A minibinder against the BTB domain of ZBTB24

A helical tyrosine, offering both an aromatic face and a hydroxyl group, marks the site on the BTB domain of human zinc finger and BTB domain-containing protein 24 (ZBTB24). It shares this surface with methionines, a phenylalanine and several glutamates and glutamines. The binder has 85 residues. All structures and binding effects described here are inferred by computation, not observed in experiments.

Target sequence: GQLVVHSDAHSDTVLASFEDQRKKGFLCDITLIVENVHFRAHKALLAASSEYFSMMFAEEGEIGQSIYMLEGMVADTFGILLEFIYTGYLHASEKSTEQILATAQFLKVYDLVKAYTDFQNNHS

Starting binder sequence: MSEEEFEGARVQRKPSPEAKELQKKFKGKRVRIIRKSRPDEPSEGTVALVLYDLRDKKWYAIAKEDGRKPPYGIPIEEIVEIIEV

Predicted starting complex, target first:
Amino acid sequence: GQLVVHSDAHSDTVLASFEDQRKKGFLCDITLIVENVHFRAHKALLAASSEYFSMMFAEEGEIGQSIYMLEGMVADTFGILLEFIYTGYLHASEKSTEQILATAQFLKVYDLVKAYTDFQNNHS
Amino acid sequence: MSEEEFEGARVQRKPSPEAKELQKKFKGKRVRIIRKSRPDEPSEGTVALVLYDLRDKKWYAIAKEDGRKPPYGIPIEEIVEIIEV
């Protein structure tokens, strides 16, 4: 017969390793420019977390782009969103959450939108 | 200048004066918007952002209505009238 073995910690361990890589710029294959701030990241993780990036990268064909200027976004807001993608944690002031939610909705980072909406419903 | 001028890059090559003016006048403000496709259905909300969509190459105003509805995007070319309320 076959065996199925599961590790509760594995996904968190892998995600933490990707965050460490991002902080070091290791194996990052994309630069996102927001208000002249350069954010290095991994396309695979962005696409896994964001339907917008997933669709955009799928459209690129054989030769992908490595630099994307995200006009109109706010650098601090994007940095907070990127941290969420790599950690699952949203560390933001209440005054910035409207912009963060708007950015997450536009980029279709559905887990962030749902997590924040659930938080609001429990703290109204 | 076109989006294809920069090798290995996907960027907006030419700024939109209309988008810049919307950012300056309405970002962070509560507005009433009348859309071309729905002229009899004005909407109200706060403009959270005005941003460029690299996929369809259009500028969007991202608005949040009151309550728990998610933010939504309105292409700038769809806006017939926008006023602060």

In the starting model, binder residues 51 to 55 run from the second strand into a loop, meeting target Y52, F106, E59, E71 and nearby methionines. Binder residues 9 to 11 lie along the target strand from I67 to M69, while binder L49, I62 and P71 rest on the helix bearing target A102. Each candidate carries one mutation and is compared with the working design, the best sequence up to that point.

G to S at position 8 is predicted to bind far more weakly. Binder G8, in the first helix, only grazes target Q65, S66 and I67, yet the serine variant has no reliable placement on the target. The contacts do not explain this, though the backbone may need the conformational freedom of glycine.

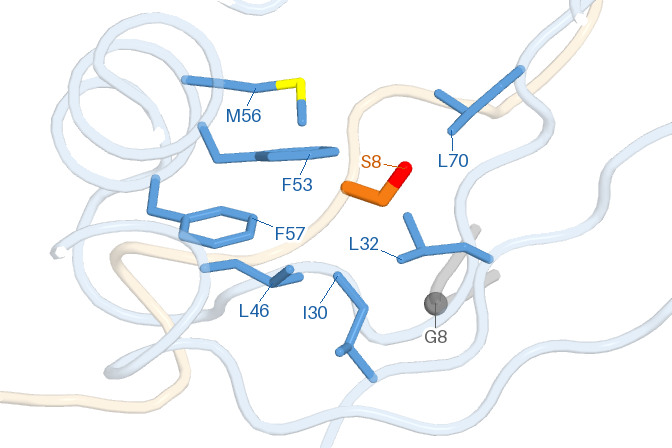
G to S at position 8, laid onto the earlier pose, with the old residue gray, the new one orange and target residues, including F53, M56 and F57, blue. In every panel, a dashed line is a polar contact in that particular model; the text follows the consensus of the predictions, so the two can differ.

With D to F at position 53, the predicted loss is large. Binder D53, on the second strand, hydrogen bonds to target Y52 and lies against both that ring and target F106. Phenylalanine might seem suited to aromatic neighbors, but no dependable complex emerges, plausibly because it is bulkier and cannot make the hydrogen bond.

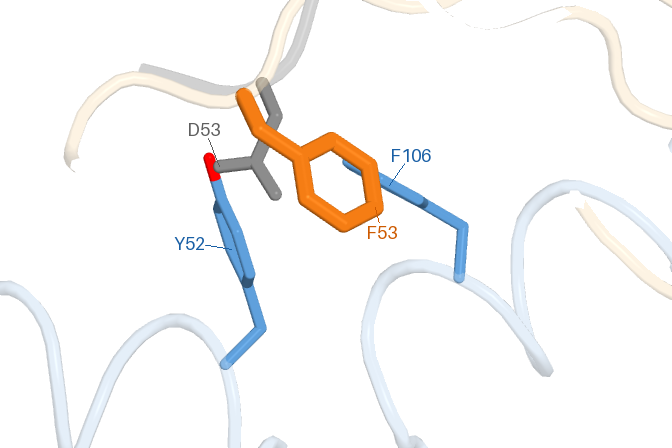
D to F at position 53, overlaid on the earlier pose, with target Y52 and F106.

L to M at position 51 comes out behind in the prediction. Both side chains reach from the second strand to target G72, M73 and F106. Elsewhere, binder R10 and V11 lose contacts with target M69, and binder L49 leaves target A102. The branched shape of leucine may seat the binder better than the flexible methionine does.

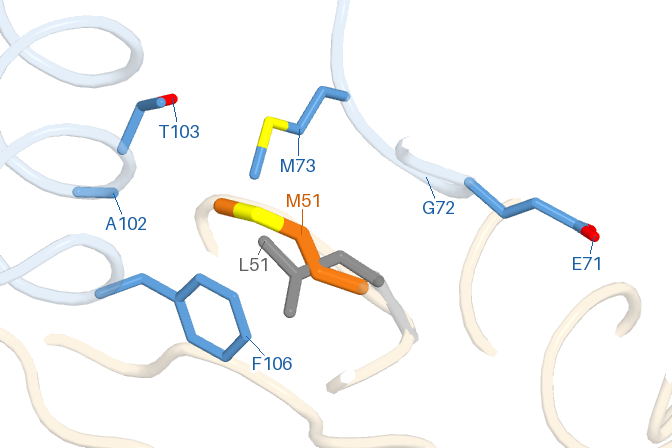
L to M at position 51, with target G72, M73 and F106.

The candidate with R to M at position 10 is expected to be a much weaker binder. The arginine, in a loop, lies against target M56, Q65 and Y68 while its backbone pairs with target I67 and M69. Methionine could in principle keep those backbone bonds, so the lack of a well-defined complex suggests that the length or charge of arginine matters.

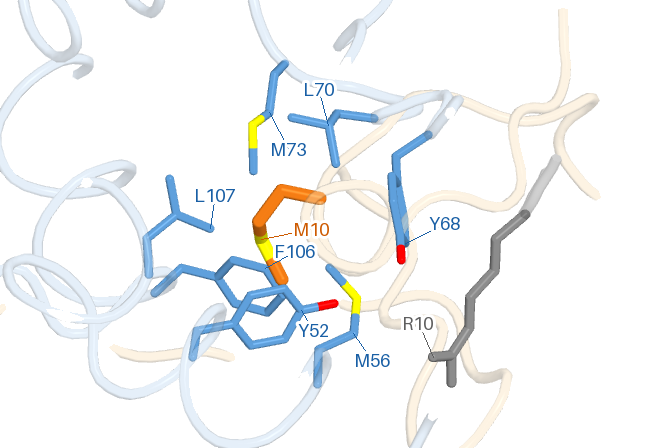
R to M at position 10, overlaid on the earlier pose, with target Y52, M56 and Y68.

K to I at position 27 brings a predicted gain. The lysine, in a loop, brushes target V74 and Q99, and isoleucine brushes only Q99. The backbone of binder A48 gains a hydrogen bond to target Q99, while binder R10 loses contacts with target M56, Y68 and M69. The benefit is probably indirect, perhaps through a better settled loop. This candidate becomes the working design.

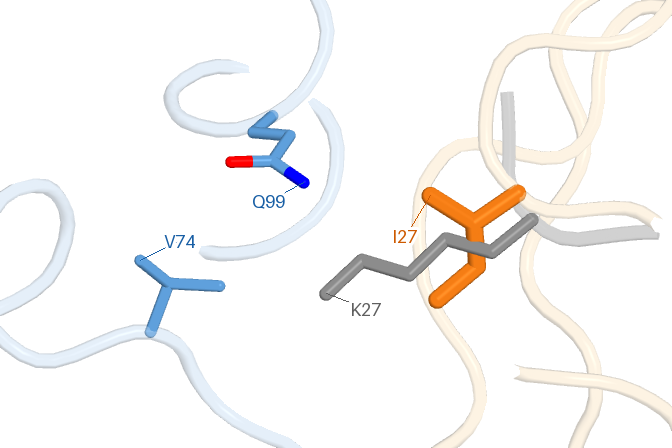
K to I at position 27, with target V74 and Q99.

I to M at position 62 is predicted to bind more tightly. From the third strand, isoleucine touches only target A102, whereas the longer methionine also reaches Q105 and F106. Its polarizable sulfur is a plausible partner for the aromatic ring. Binder R10 also picks up contacts with target M56, I67 and Y68, although binder L49 withdraws from target A102 and T103. M62 is carried forward alongside I27.

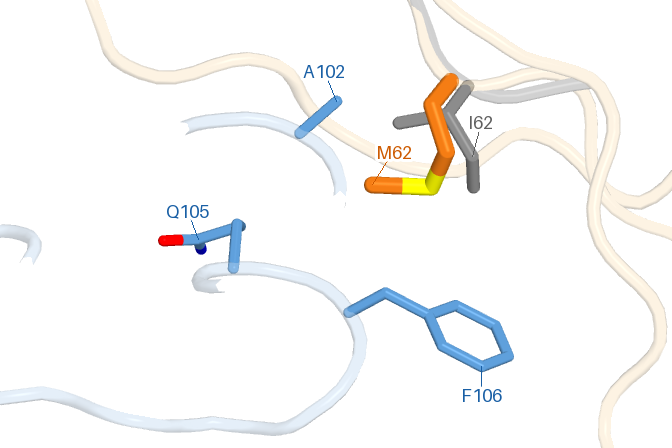
I to M at position 62, with target A102, Q105 and F106.

R to I at position 55 falls far behind in the prediction. This loop arginine lies along target Y52, M55 and M56 and ends in a salt bridge with target E59. Isoleucine offers hydrocarbon without the reach or the charge, which may be why the variant cannot be placed with confidence.

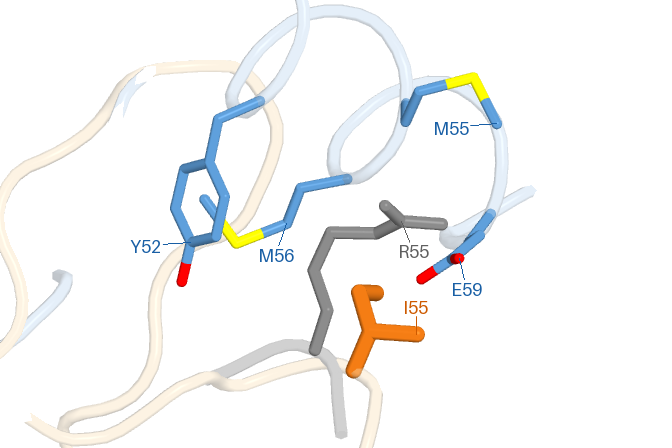
R to I at position 55, overlaid on the earlier pose, with target Y52, M55, M56 and E59.

R to V at position 68 leaves predicted binding about the same. Although this loop arginine hydrogen bonds to target N121 and S124 in the starting model, in the working design it merely skims Q120 and S124. Valine makes no lasting contact, and apparently there is little to lose. The working design keeps R68.

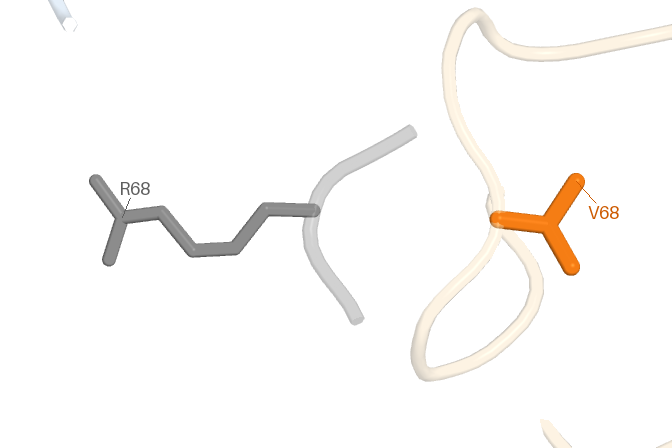
R to V at position 68, with the old binder laid onto the new pose and no target residue near enough to draw.

For R to L at position 55, the prediction is much weaker binding. Leucine ought to suit the target methionines that the arginine touches, but no reliable bound arrangement results. Taken with isoleucine, it suggests that a hydrophobic side chain is insufficient here without a long reach and a positive tip for target E59.

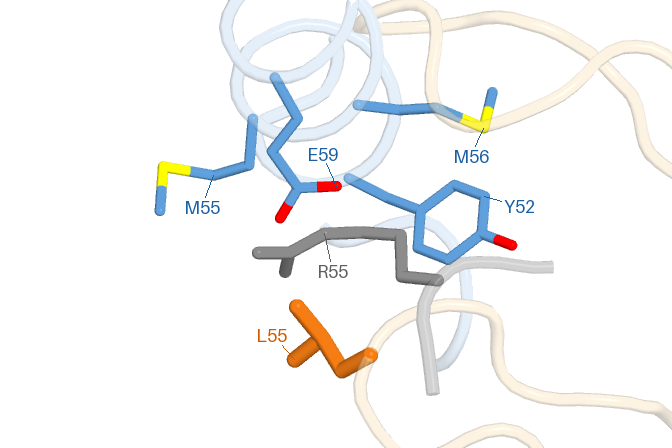
R to L at position 55, overlaid on the earlier pose, with target Y52, M55, M56 and E59.

A to Q at position 9 comes out level in the prediction. Either loop residue rests on target I67. The backbone hydrogen bond to target Q65 disappears, as do the contacts of binder R10 with target M56 and I67, while binder V11 gains a contact with I67. These shifts seem to have little net effect, and the mutation is not kept.

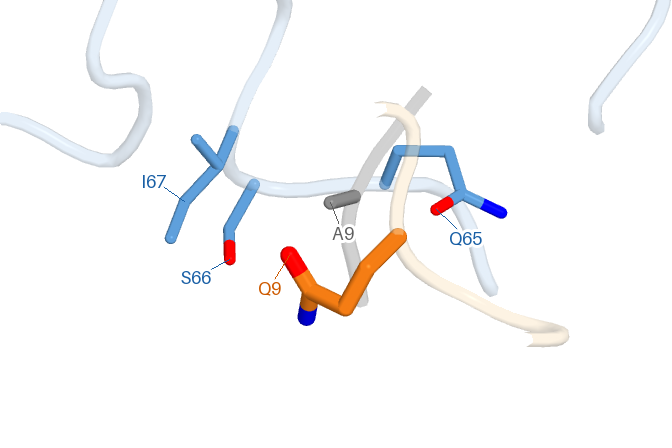
A to Q at position 9, with target Q65, S66 and I67.

V to I at position 50 makes no appreciable difference to predicted binding. Both residues, on the second strand, have only glancing contact with target E71 and G72, so the added carbon probably has nothing to fill. Binder R10 loses its contact with target M56 and its backbone bonds to I67 and M69, at no evident cost. V50 stays.

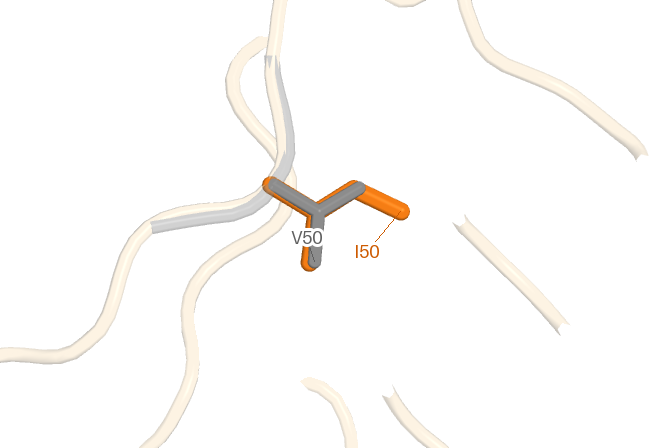
V to I at position 50, with no target residue near enough to draw.

The candidate with P to V at position 70 is expected to be a stronger binder. The loop proline touches target Q105 and V113, while valine touches only Q105, and binder R10 loses a backbone bond to target M69. The contacts therefore do not account for the gain, though removing the proline ring may let the loop relax. V70 joins I27 and M62 in the working design.

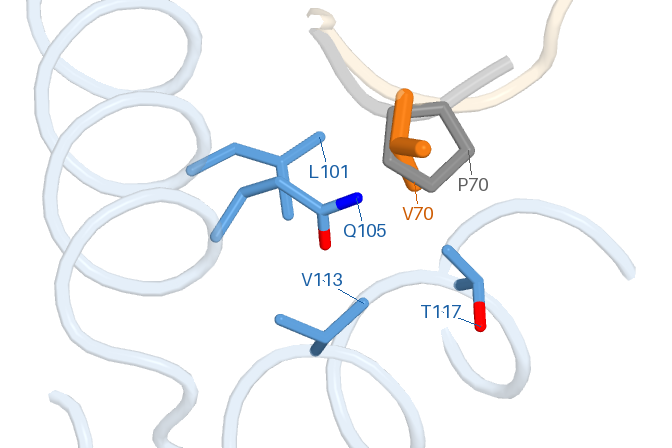
P to V at position 70, with target L101, Q105, V113 and T117.

L to H at position 49 produces a large predicted loss. On the second strand, histidine keeps the leucine's contact with target Q99 and adds M73, and binder W59 gains target G72. However, the backbone bond from binder A48 to target Q99 is lost, and binder V70 leaves target Q105. A rigid, polar ring here may disturb the fit against the target helix.

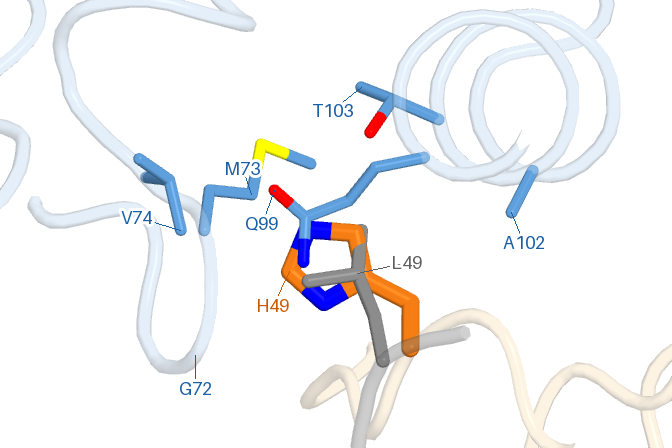
L to H at position 49, with target M73, Q99, A102 and T103.

With K to L at position 69, predicted binding is essentially unchanged. The lysine scarcely reaches target N121, whereas leucine settles against target T117. This new loop contact lies at the rim of the site and appears to be worth little, and the working design retains K69.

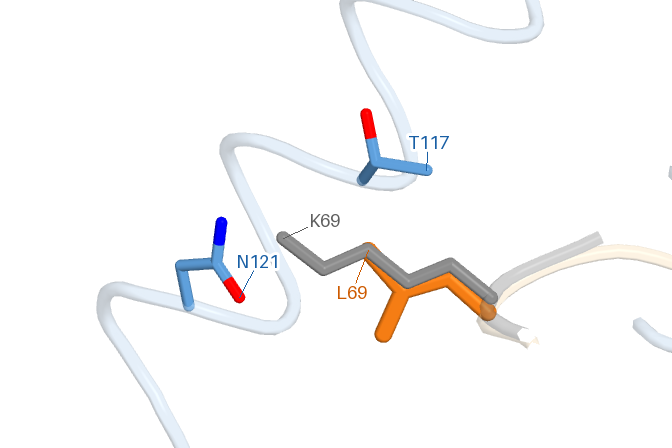
K to L at position 69, with target T117 and N121.

L to R at position 54 is predicted to bind more weakly. Arginine preserves this loop position's backbone hydrogen bond to target Y52 and its contacts with M56 and Y68, and adds a hydrogen bond to target Q65. Binder V70, however, loses target Q105. Placing a charge against largely nonpolar neighbors may cost more than the new bond returns.

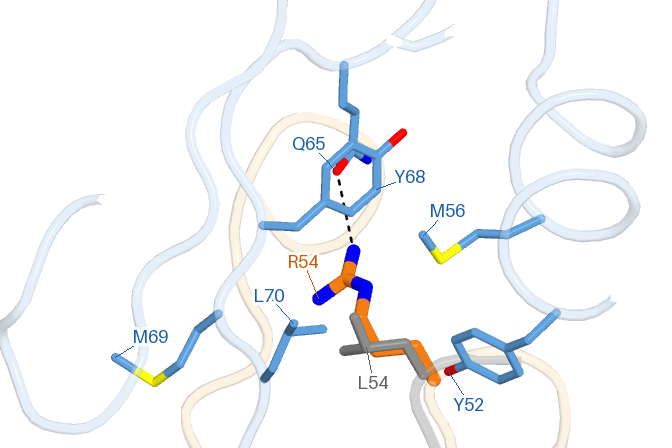
L to R at position 54, with target Y52, M56, Q65 and Y68.

The prediction puts W to R at position 59 behind the working design. The tryptophan, on the third strand, lies against target E71. Arginine forms a salt bridge with that glutamate, which binder P15 now also touches. An exposed ion pair competes with water and probably does not replace the broad, rigid surface of the indole ring.

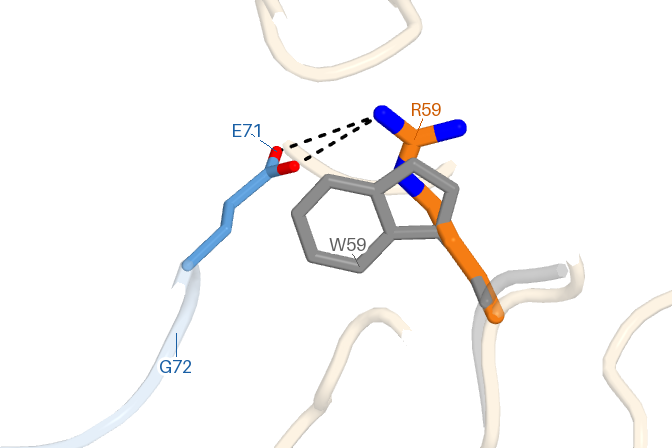
W to R at position 59, with target E71 and G72.

L to H at position 51 is expected to give a far weaker binder. Leucine fits against target G72, M73 and F106, whereas the histidine variant has no trustworthy position on the target. Together with the smaller predicted loss for methionine, this suggests that the patch needs a nonpolar partner first and a particular shape second.

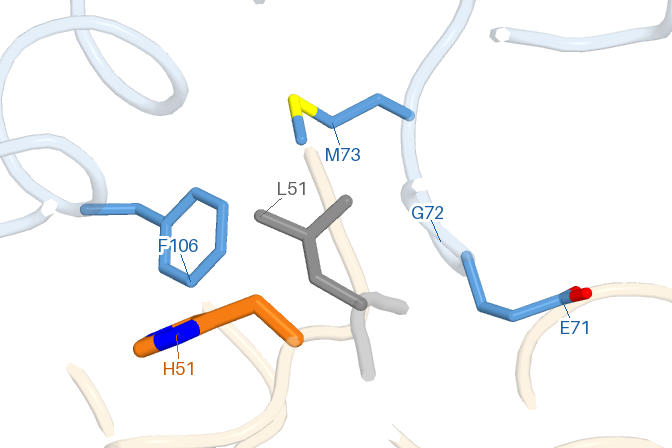
L to H at position 51, with target E71, G72, M73 and F106.

D to V at position 53 comes out far behind in the prediction. Valine is close to aspartate in size but cannot supply its hydrogen bond to target Y52, and the modelled complex becomes uncertain. Since small and large nonpolar replacements both fare poorly, the missing carboxylate is a likelier explanation than bulk alone.

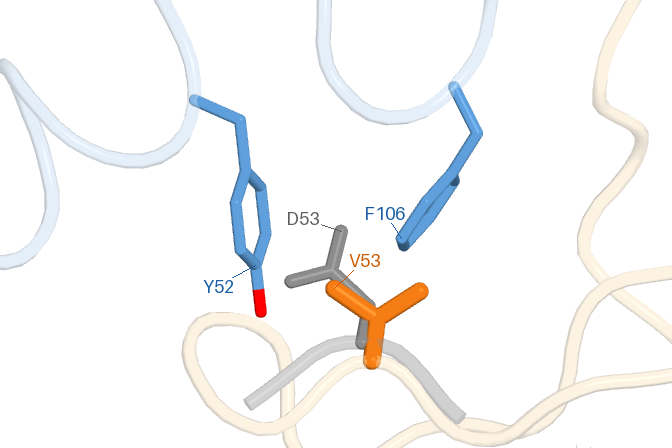
D to V at position 53, overlaid on the earlier pose, with target Y52 and F106.

The best design overall combines K to I at position 27, I to M at position 62 and P to V at position 70. It is predicted to bind far more tightly than the starting design, and its interface is modelled with confidence.

Final binder sequence: MSEEEFEGARVQRKPSPEAKELQKKFIGKRVRIIRKSRPDEPSEGTVALVLYDLRDKKWYAMAKEDGRKVPYGIPIEEIVEIIEV

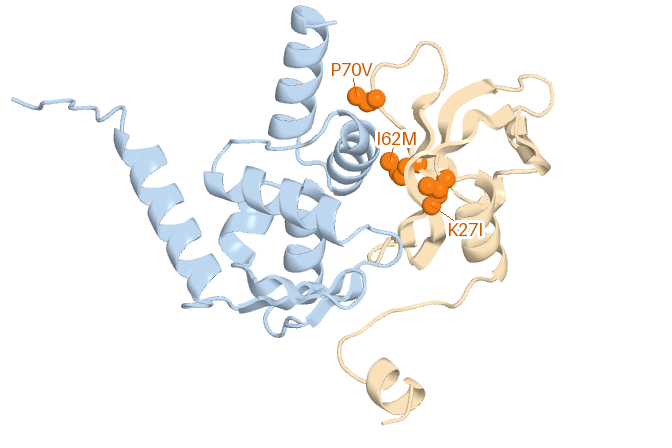
The whole final complex, with the target pale blue, the binder pale orange and the side chains that differ from the start as orange spheres.

Against this target, the predictions favor an interface built around binder positions 51 to 55. They call for leucine at 51 against target M73 and F106, aspartate at 53 to hydrogen bond with target Y52, leucine at 54 against target M56 and Y68, and arginine at 55 to span the methionines and pair with target E59. The backbone of binder Y52 bonds to that of target E71. Around this core, they favor glycine at binder position 8, arginine at 10, leucine at 49 and tryptophan at 59. Methionine at 62 extends the packing to target F106, while isoleucine at 27 and valine at 70 help for less evident reasons.

The predictions disfavor nonpolar replacements for binder R10, D53 and R55, and polar or charged replacements for binder L49, L51, L54 and W59, even where these add a hydrogen bond or salt bridge. The mutations tried at binder positions 9, 50, 68 and 69 matter little. Overall, the predictions favor keeping the match of shape and polarity around target Y52 and F106 over adding contacts at the rim.